An aromatic ring marks one end of this binding site: the phenylalanine that closes the target sequence, near a run of strands bearing valines, prolines, a tyrosine and an arginine. The target is the S1 motif domain of exoribonuclease 2 from Edwardsiella piscicida, and the binder is a nanobody. All structures and binding effects described here are computed, and would need experiments to confirm them.

Target sequence: PTPFNAEIIDISRGGMRVRLLENGAVAFIPASFIHAVRDEMVCSQENGTLQVKGSVVYRQGDTVPVTLSEVRLDTRSLIARPF

Starting nanobody: EVQLVESGGGVVQPGGSLRLSCAASGFTSDGSRDYWYRQAAGIERELIASIFYDGYTAYVDSVKGRFTISRDNSENTMYLQMNSLRAEDTGLYYCARQPFPPPSLAPEPRSGFLYWGQGTLVTVSS

Modelled complex:
Amino acid sequence: PTPFNAEIIDISRGGMRVRLLENGAVAFIPASFIHAVRDEMVCSQENGTLQVKGSVVYRQGDTVPVTLSEVRLDTRSLIARPF
Amino acid sequence: EVQLVESGGGVVQPGGSLRLSCAASGFTSDGSRDYWYRQAAGIERELIASIFYDGYTAYVDSVKGRFTISRDNSENTMYLQMNSLRAEDTGLYYCARQPFPPPSLAPEPRSGFLYWGQGTLVTVSS
Repeated sequence: PTPFNAEIIDISRGGMRVRLLENGAVAFIPASFIHAVRDEMVCSQENGTLQVKGSVVYRQGDTVPVTLSEVRLDTRSLIARPF
Repeated sequence: EVQLVESGGGVVQPGGSLRLSCAASGFTSDGSRDYWYRQAAGIERELIASIFYDGYTAYVDSVKGRFTISRDNSENTMYLQMNSLRAEDTGLYYCARQPFPPPSLAPEPRSGFLYWGQGTLVTVSS
């Protein structure tokens, strides 16, 4: 699979929504694809940040490379993984 | 001041091997994500490999099985081992780093900011 640049548009406890820059499609990155240990992750929706072990690793508005991993028809969503 | 410097590029025959190095200096921590990109003449820069802070690696299909990204944190150096080289692998190879410092120690304002090397040229020709 080819990586795509994507803008982080929303950060929540369940993961992140991103918009692919090339075509505008929205995909979801589940928290489990970001870090294996959920207790080490801290989400601040107010600040638009996701921390791992006290370091900010993602911020709303940042561009990050992702790959598409699946399409979920039950939720009508694209699933992505950080590349 | 932070710096990434690539080395190890050169001219090699098809089917040959080359090992690129990316020396990091001035960083207060290891990279949360380190990358290799390449750029052929007239083409946009292409992400080809990544290595995460926990050692997880990813590759684009065109290099998977032939290229291996690795990192030696004790020497602040990242590597790209390139085997079974093809003419289409010719290009300028760049390393890039997204730092993984605690926010209180980070010199950059955002976690998504990448530092770039200046590139090393790989030419695969007969």

Numbering runs sequentially along each chain, without an antibody scheme. Substitutions are always in the binder. Each mutant is made from the incumbent, the best design so far, and compared with it.

What happens with p.Tyr53Ser in CDR2 and p.Ser111Trp in CDR3?

Result: The pair is predicted to be advantageous. Position 53 gives up its hydrogen bond to target His35. However, where Ser111 only grazed target Asp62, Trp111 lies against target Tyr58, Val64 and Pro65 and makes a backbone-to-backbone hydrogen bond with target Val57. The binder shifts, and its Arg33 trades the backbone of target Val57 for that of Ile34. Covering a nonpolar patch with a large ring plausibly helps, though neither substitution is tested alone. Both are carried forward.

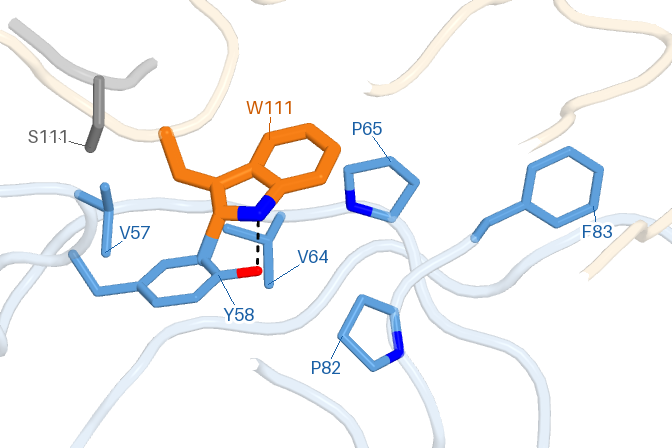
The p.Ser111Trp site with target Val57, Tyr58, Val64 and Pro65, showing the old side chain in gray, the new in orange and target residues in blue. Dashes in these pictures mark polar contacts in a single prediction; only those that persist from model to model count as bonds in the text.

How does p.Glu108Pro in CDR3 fare?

Result: It is predicted to be severely damaging. Binder Glu108 forms a salt bridge with target Arg59, and the mutant cannot be placed reliably on the target. Proline removes the negative charge and restricts the backbone, either of which could matter.

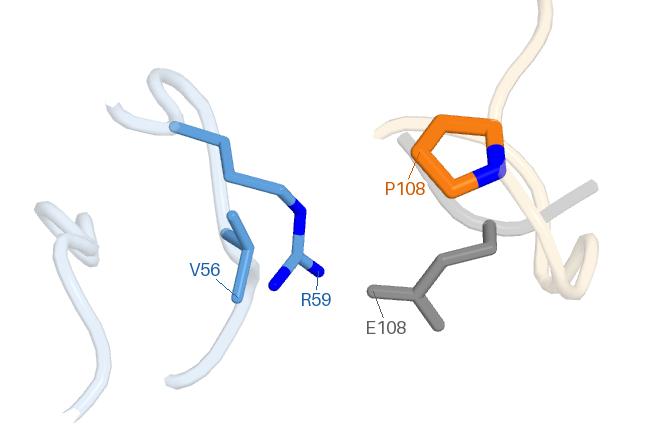
The p.Glu108Pro substitution beside target Val56 and Arg59.

What if p.Glu108Pro comes with p.Gly31Ile in CDR1?

Result: This is predicted to be damaging, though less so than the proline alone. Pro108 rests against target Arg59 but cannot pair with its charge. Ile31 reaches target His35, where glycine had no steady contact, while binder Phe52 loses target Pro82 and Phe83. The added packing apparently does not repay these losses.

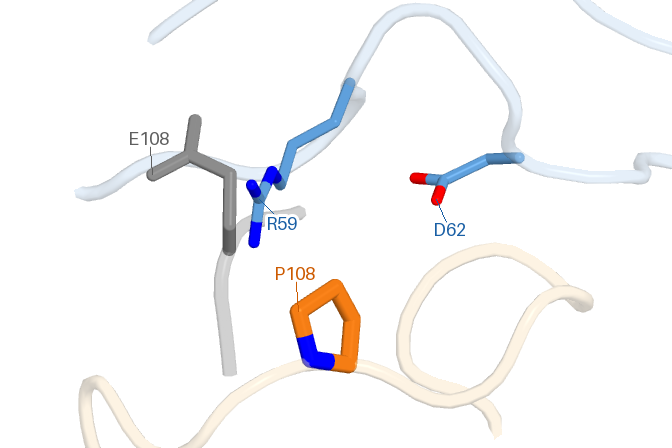
The p.Glu108Pro substitution with target Arg59 and Asp62.

And p.Gly31Ile by itself?

Result: The prediction is again damaging. Ile31 now merely brushes target Val52, Lys53 and Ser55. The binder moves, losing hydrogen bonds from its Arg33 and Tyr35 to the backbones of target Ile34 and Phe83, respectively. Glycine may permit a loop shape that a branched side chain resists.

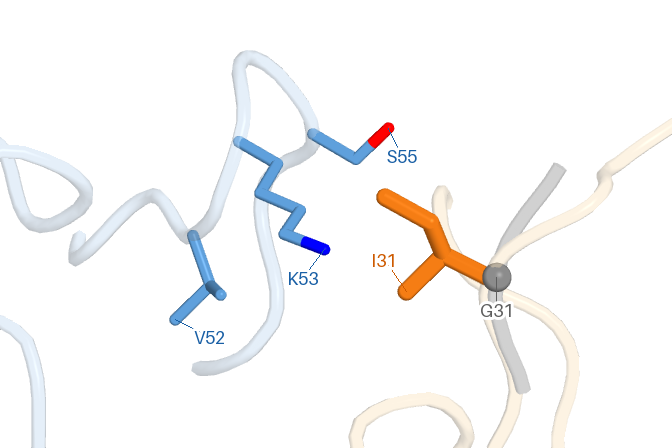
The p.Gly31Ile site with target Val52, Lys53 and Ser55.

What comes of combining p.Ser53Phe, p.Tyr56Asn and p.Trp111Ser?

Result: Together they are predicted to be advantageous. Phe53 meets target Val52, giving a previously idle position a hydrophobic partner. Asn56 drops the tyrosine's contact with target Arg81, and Ser111 surrenders the tryptophan's packing and backbone bond, only skimming target Gly61 and Thr63. In the shifted pose, binder Arg33 regains the backbone of target Val57 and lies along target Tyr58, while binder Tyr35 returns to target Pro65. The new ring and restored contacts may outweigh what is lost, but the credit cannot be divided. This mutant becomes the incumbent, differing from the start only by Phe53 and Asn56.

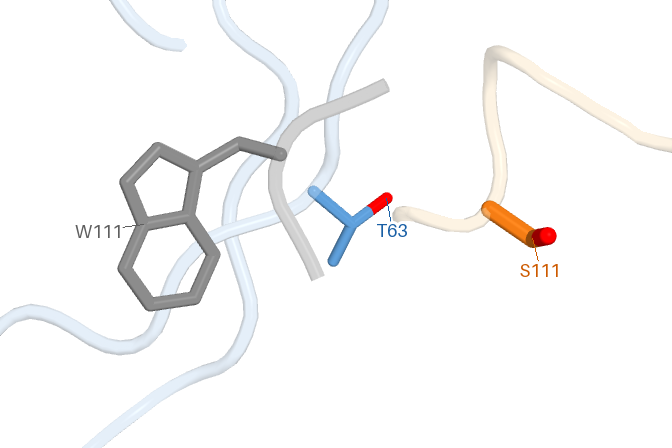
The p.Trp111Ser substitution near target Thr63.

How does CDR3 respond to p.Pro101Ala, p.Ala106Gly and p.Ser111Gly?

Result: The set is predicted to be strongly damaging. These positions touch the target faintly or not at all, before and after. Yet the pose changes, and binder Phe52 leaves target Pro82 and Phe83. Removing a proline and adding two glycines may loosen the loop enough to disturb packing elsewhere.

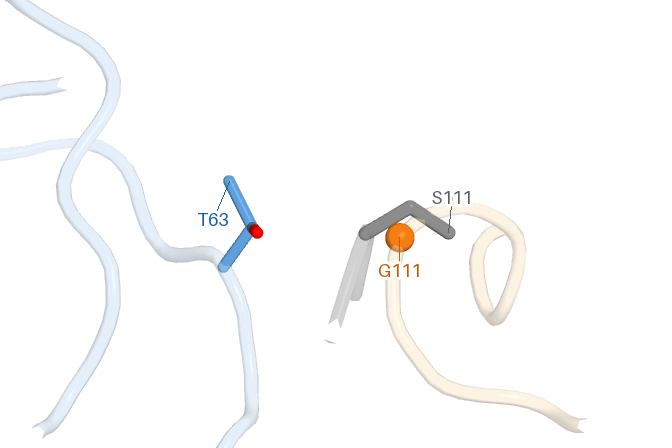
The p.Ser111Gly substitution near target Thr63.

What is the effect of p.Arg33Ile, p.Ser50Ile and p.Pro102Tyr, one in each CDR?

Result: A severely damaging effect is predicted, and no dependable pose emerges. In the incumbent, Arg33 bonds to the backbone of target Val57, Ser50 sits against target Phe83, and Pro102 meets target Val56 and Arg59. An isoleucine side chain cannot donate that hydrogen bond, and the two bulkier replacements may crowd their partners.

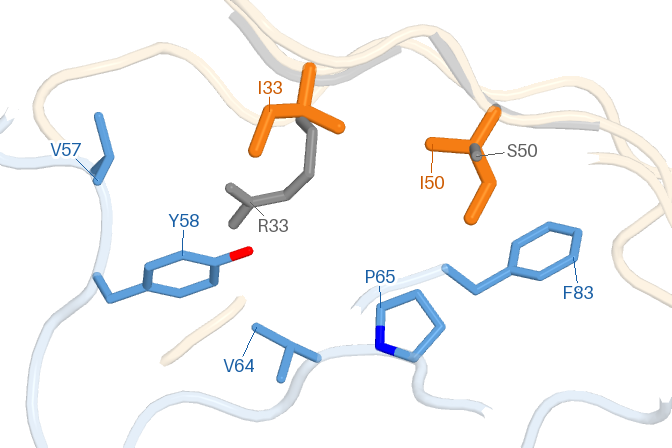
The p.Arg33Ile and p.Ser50Ile sites with target Val57, Tyr58, Val64, Pro65 and Phe83.

What does p.Ser111Lys do alone?

Result: Lysine is predicted to be damaging. Serine lightly touches target Gly61 and Thr63, whereas lysine grazes only Gly61 and finds no salt bridge. So small a contact change does not explain the outcome.

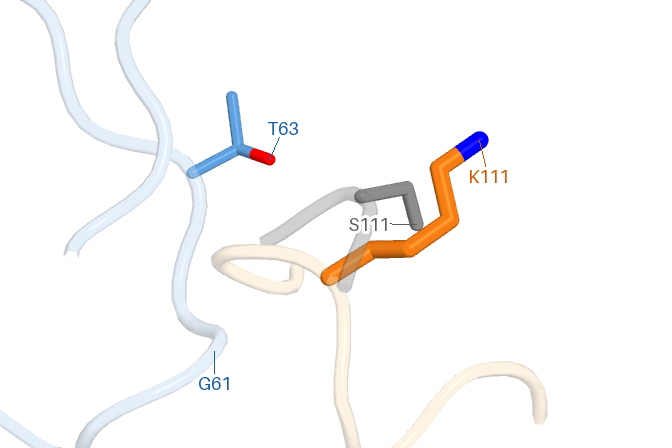
The p.Ser111Lys site with target Gly61 and Thr63.

How do p.Phe52Tyr, p.Asp54Met and p.Pro103Asn fare together?

Result: They are predicted to be highly damaging, leaving the binding pose uncertain. Binder Phe52 ordinarily covers target Pro82 and Phe83, a nonpolar setting where an added hydroxyl could be costly to bury. Binder Asp54 and Pro103 only skim target His35 and Arg59, respectively, but may shape their loops, so tyrosine cannot take sole blame.

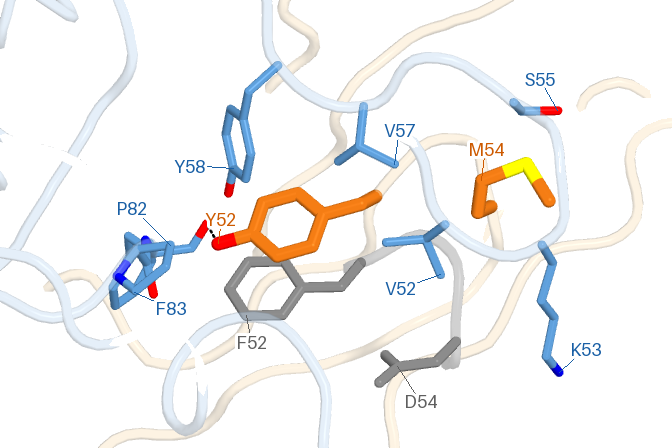
The p.Phe52Tyr and p.Asp54Met sites with target residues including Val52, Val57, Pro82 and Phe83.

What follows from the neighbouring substitutions p.Arg110Asp and p.Ser111Gln?

Result: The pair is predicted to be damaging. Arg110 has glancing contacts with target Glu7, Gly61, Asp62 and Thr63. Aspartate brushes only target Leu21 and Thr63, and Gln111 holds no steady contact. A negative charge may be less welcome near the target's two acidic residues, although the arginine forms no salt bridge with them.

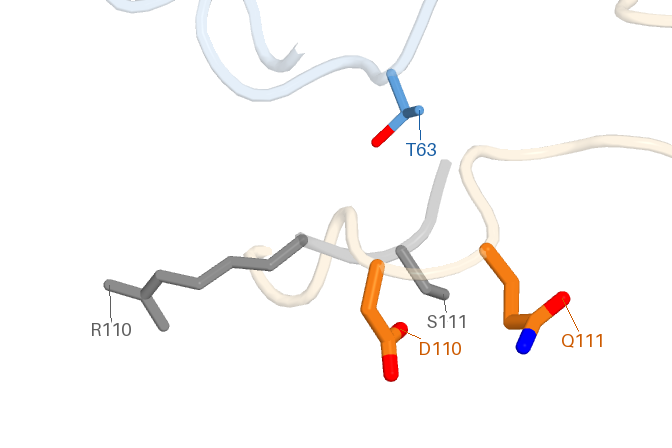
The p.Arg110Asp and p.Ser111Gln sites near target Thr63.

What about p.Ser50Leu with p.Arg110Lys?

Result: This mutant is predicted to be severely damaging, with no trustworthy placement on the target. Lysine preserves the charge at a peripheral position, whereas leucine adds bulk where serine already meets target Phe83. Crowding at binder position 50 would also fit the earlier isoleucine mutant, though neither case isolates it.

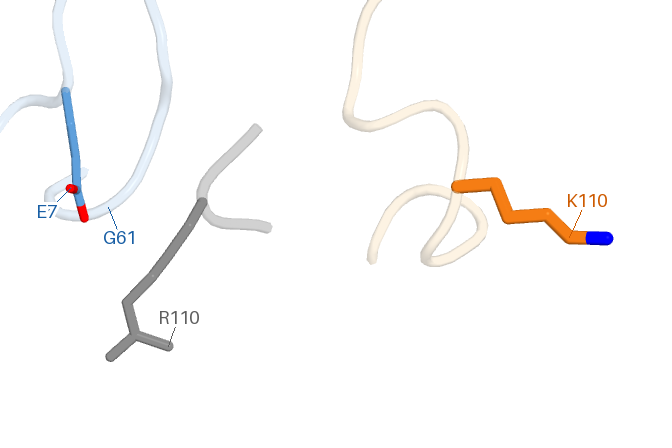
The p.Arg110Lys site with target Glu7 and Gly61.

How does the binder take p.Ala58Gly and p.Ser104Arg?

Result: The prediction is strongly damaging. The methyl group of Ala58 rests on target Phe83, which glycine scarcely reaches. Ser104 lies at the fringe of target Arg59, and its replacement makes no lasting contact. Lost packing and repulsion between arginines are both possible causes.

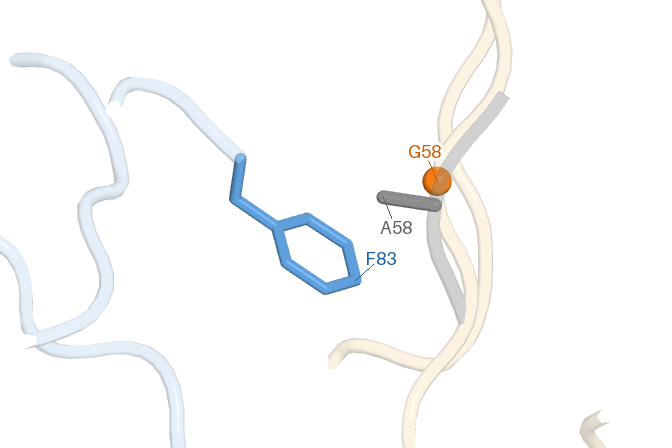
The p.Ala58Gly substitution beside target Phe83.

What happens with p.Asp54Val, p.Pro102Asp and p.Pro109Arg?

Result: The trio is predicted to be highly damaging. Val54 makes fuller contact with target His35, but Asp102 abandons target Val56 and Arg59, and Arg109 loses a faint touch on target Asp62. Binder Phe100 slips from target Val57 to Ser55, and binder Arg110 approaches the like charge of target Arg59. Replacing two prolines probably rearranges CDR3.

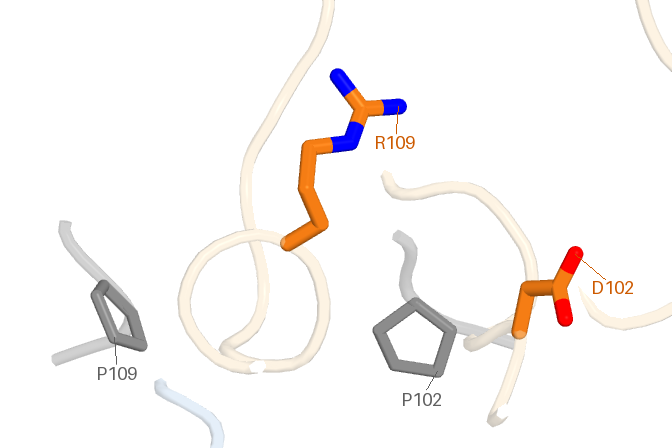
The p.Pro102Asp and p.Pro109Arg sites, with no target residue close enough to draw.

What if p.Ala58Gly is paired with p.Pro102Asp?

Result: A damaging effect is predicted, milder than in either preceding mutant. Gly58 again hardly reaches target Phe83. Asp102 loses the proline's packing and only grazes target Arg59, while binder Phe100 loses target Val57. Placing an acid near an arginine does not guarantee a salt bridge.

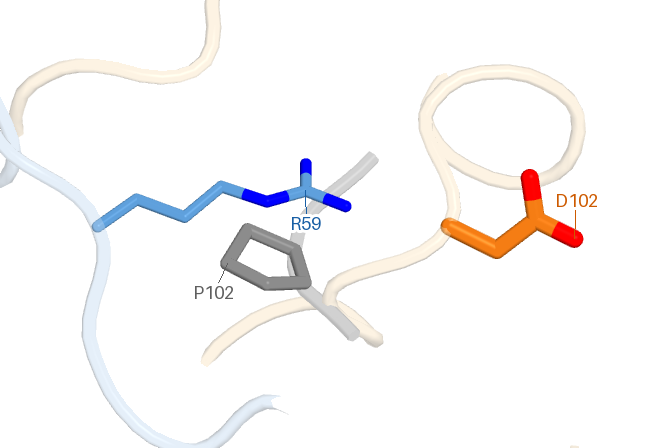
The p.Pro102Asp substitution beside target Arg59.

What do p.Tyr35Glu and p.Pro103Trp do together?

Result: They are predicted to be severely damaging, and the complex has no reliable arrangement. Glutamate puts a charge in place of the ring that covers target Pro65. Tryptophan replaces a compact, rigid residue at the edge of target Arg59. Either change could upset the fit.

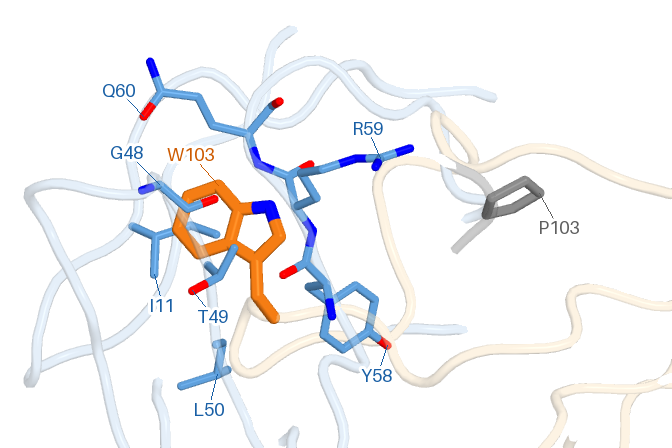
The p.Pro103Trp site with target residues including Leu50, Tyr58, Arg59 and Gln60.

How does the combination of p.Tyr59Gly, p.Pro109Leu and p.Ser111Thr compare?

Result: It is predicted to be damaging. Thr111 gains packing against target Arg59, while binder positions 59 and 109 lose faint contacts with target Pro1 and Asp62, respectively. These changes explain little, and the cost may lie in the binder's own structure.

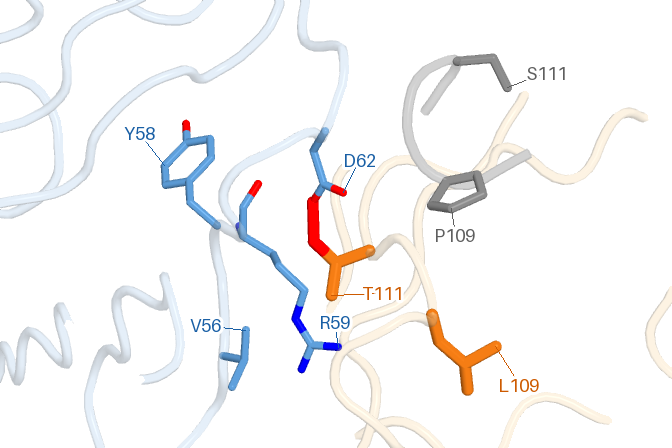
The p.Ser111Thr and p.Pro109Leu sites with target Val56, Tyr58, Arg59 and Asp62.

What is the effect of p.Arg33Met in CDR1?

Result: This single substitution is predicted to be severely damaging, yielding no convincing pose. Methionine is long and might still lie along target Tyr58, but its side chain cannot donate a hydrogen bond to the backbone of target Val57. The arginine's charged, hydrogen-bonding tip therefore seems important, consistent with the mutant containing Ile33.

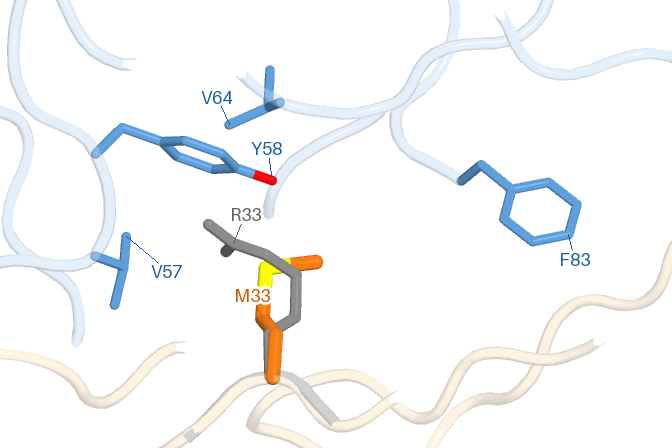
The p.Arg33Met site with target Val57, Tyr58, Val64 and Phe83.

What is the effect of p.Leu114Ala in CDR3?

Result: Alanine is predicted to be advantageous. Neither side chain has steady contact with the target, but the adjacent binder Phe113 now settles against target Pro65. The benefit seems indirect, with the smaller residue perhaps letting its neighbour reach the surface. The substitution is kept.

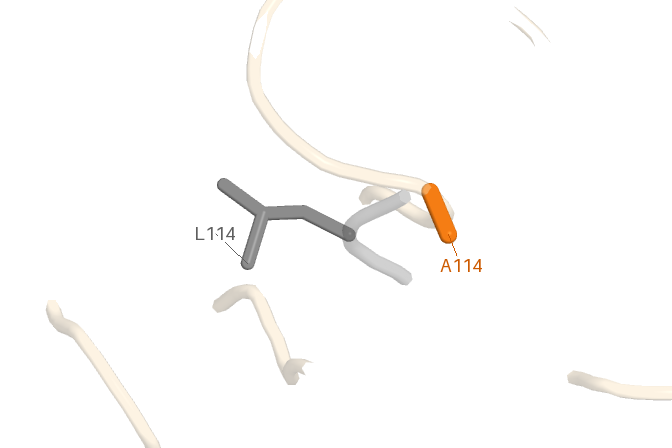
The p.Leu114Ala site, with no target residue close enough to draw.

The best design overall carries p.Tyr53Phe, p.Tyr56Asn and p.Leu114Ala. It ranks far above the start in the predictions, and its interface is modelled with confidence.

Final nanobody: EVQLVESGGGVVQPGGSLRLSCAASGFTSDGSRDYWYRQAAGIERELIASIFFDGNTAYVDSVKGRFTISRDNSENTMYLQMNSLRAEDTGLYYCARQPFPPPSLAPEPRSGFAYWGQGTLVTVSS

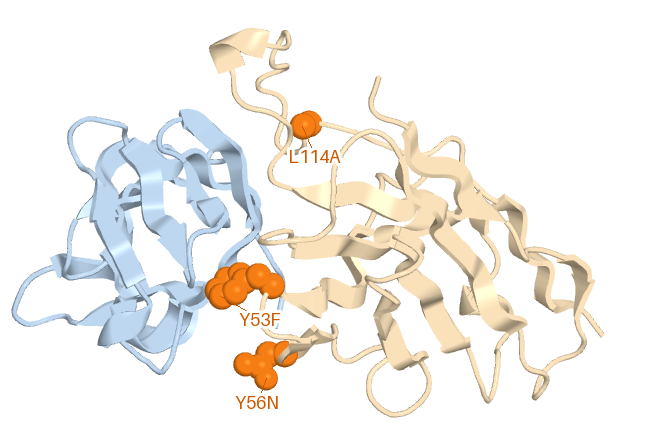
The whole final complex, with the target in pale blue, the binder in pale orange and side chains that differ from the start as orange spheres.

The predictions favor a binder that fits closely around target Phe83 and the nearby Pro3, Pro65 and Pro82. The binder's Phe52 supplies a nonpolar ring, its framework Leu47 and Val60 add aliphatic packing, and its small Ser50 and Ala58 complete the fit. The rings of binder Tyr35 and Phe113 cover target Pro65, while hydrophobic binder Phe53 lies against target Ile34, Val52 and Val57.

They also favor specific polar partners along the target's strands. Binder Arg33 bonds to the backbone of target Val57, and binder Gln98 to that of target Thr63. Target Arg59 takes a salt bridge from binder Glu108 and hydrogen bonds from the binder backbone at Phe100 and Pro101.

The clearest things to avoid in the binder, each tested alone, are methionine at 33, proline at 108, isoleucine at 31 and lysine at 111. Combined substitutions suggest, less firmly, avoiding bulk at 50, glycine at 58, added polarity at 35 or 52, and the loss of the prolines that probably hold CDR3 in shape.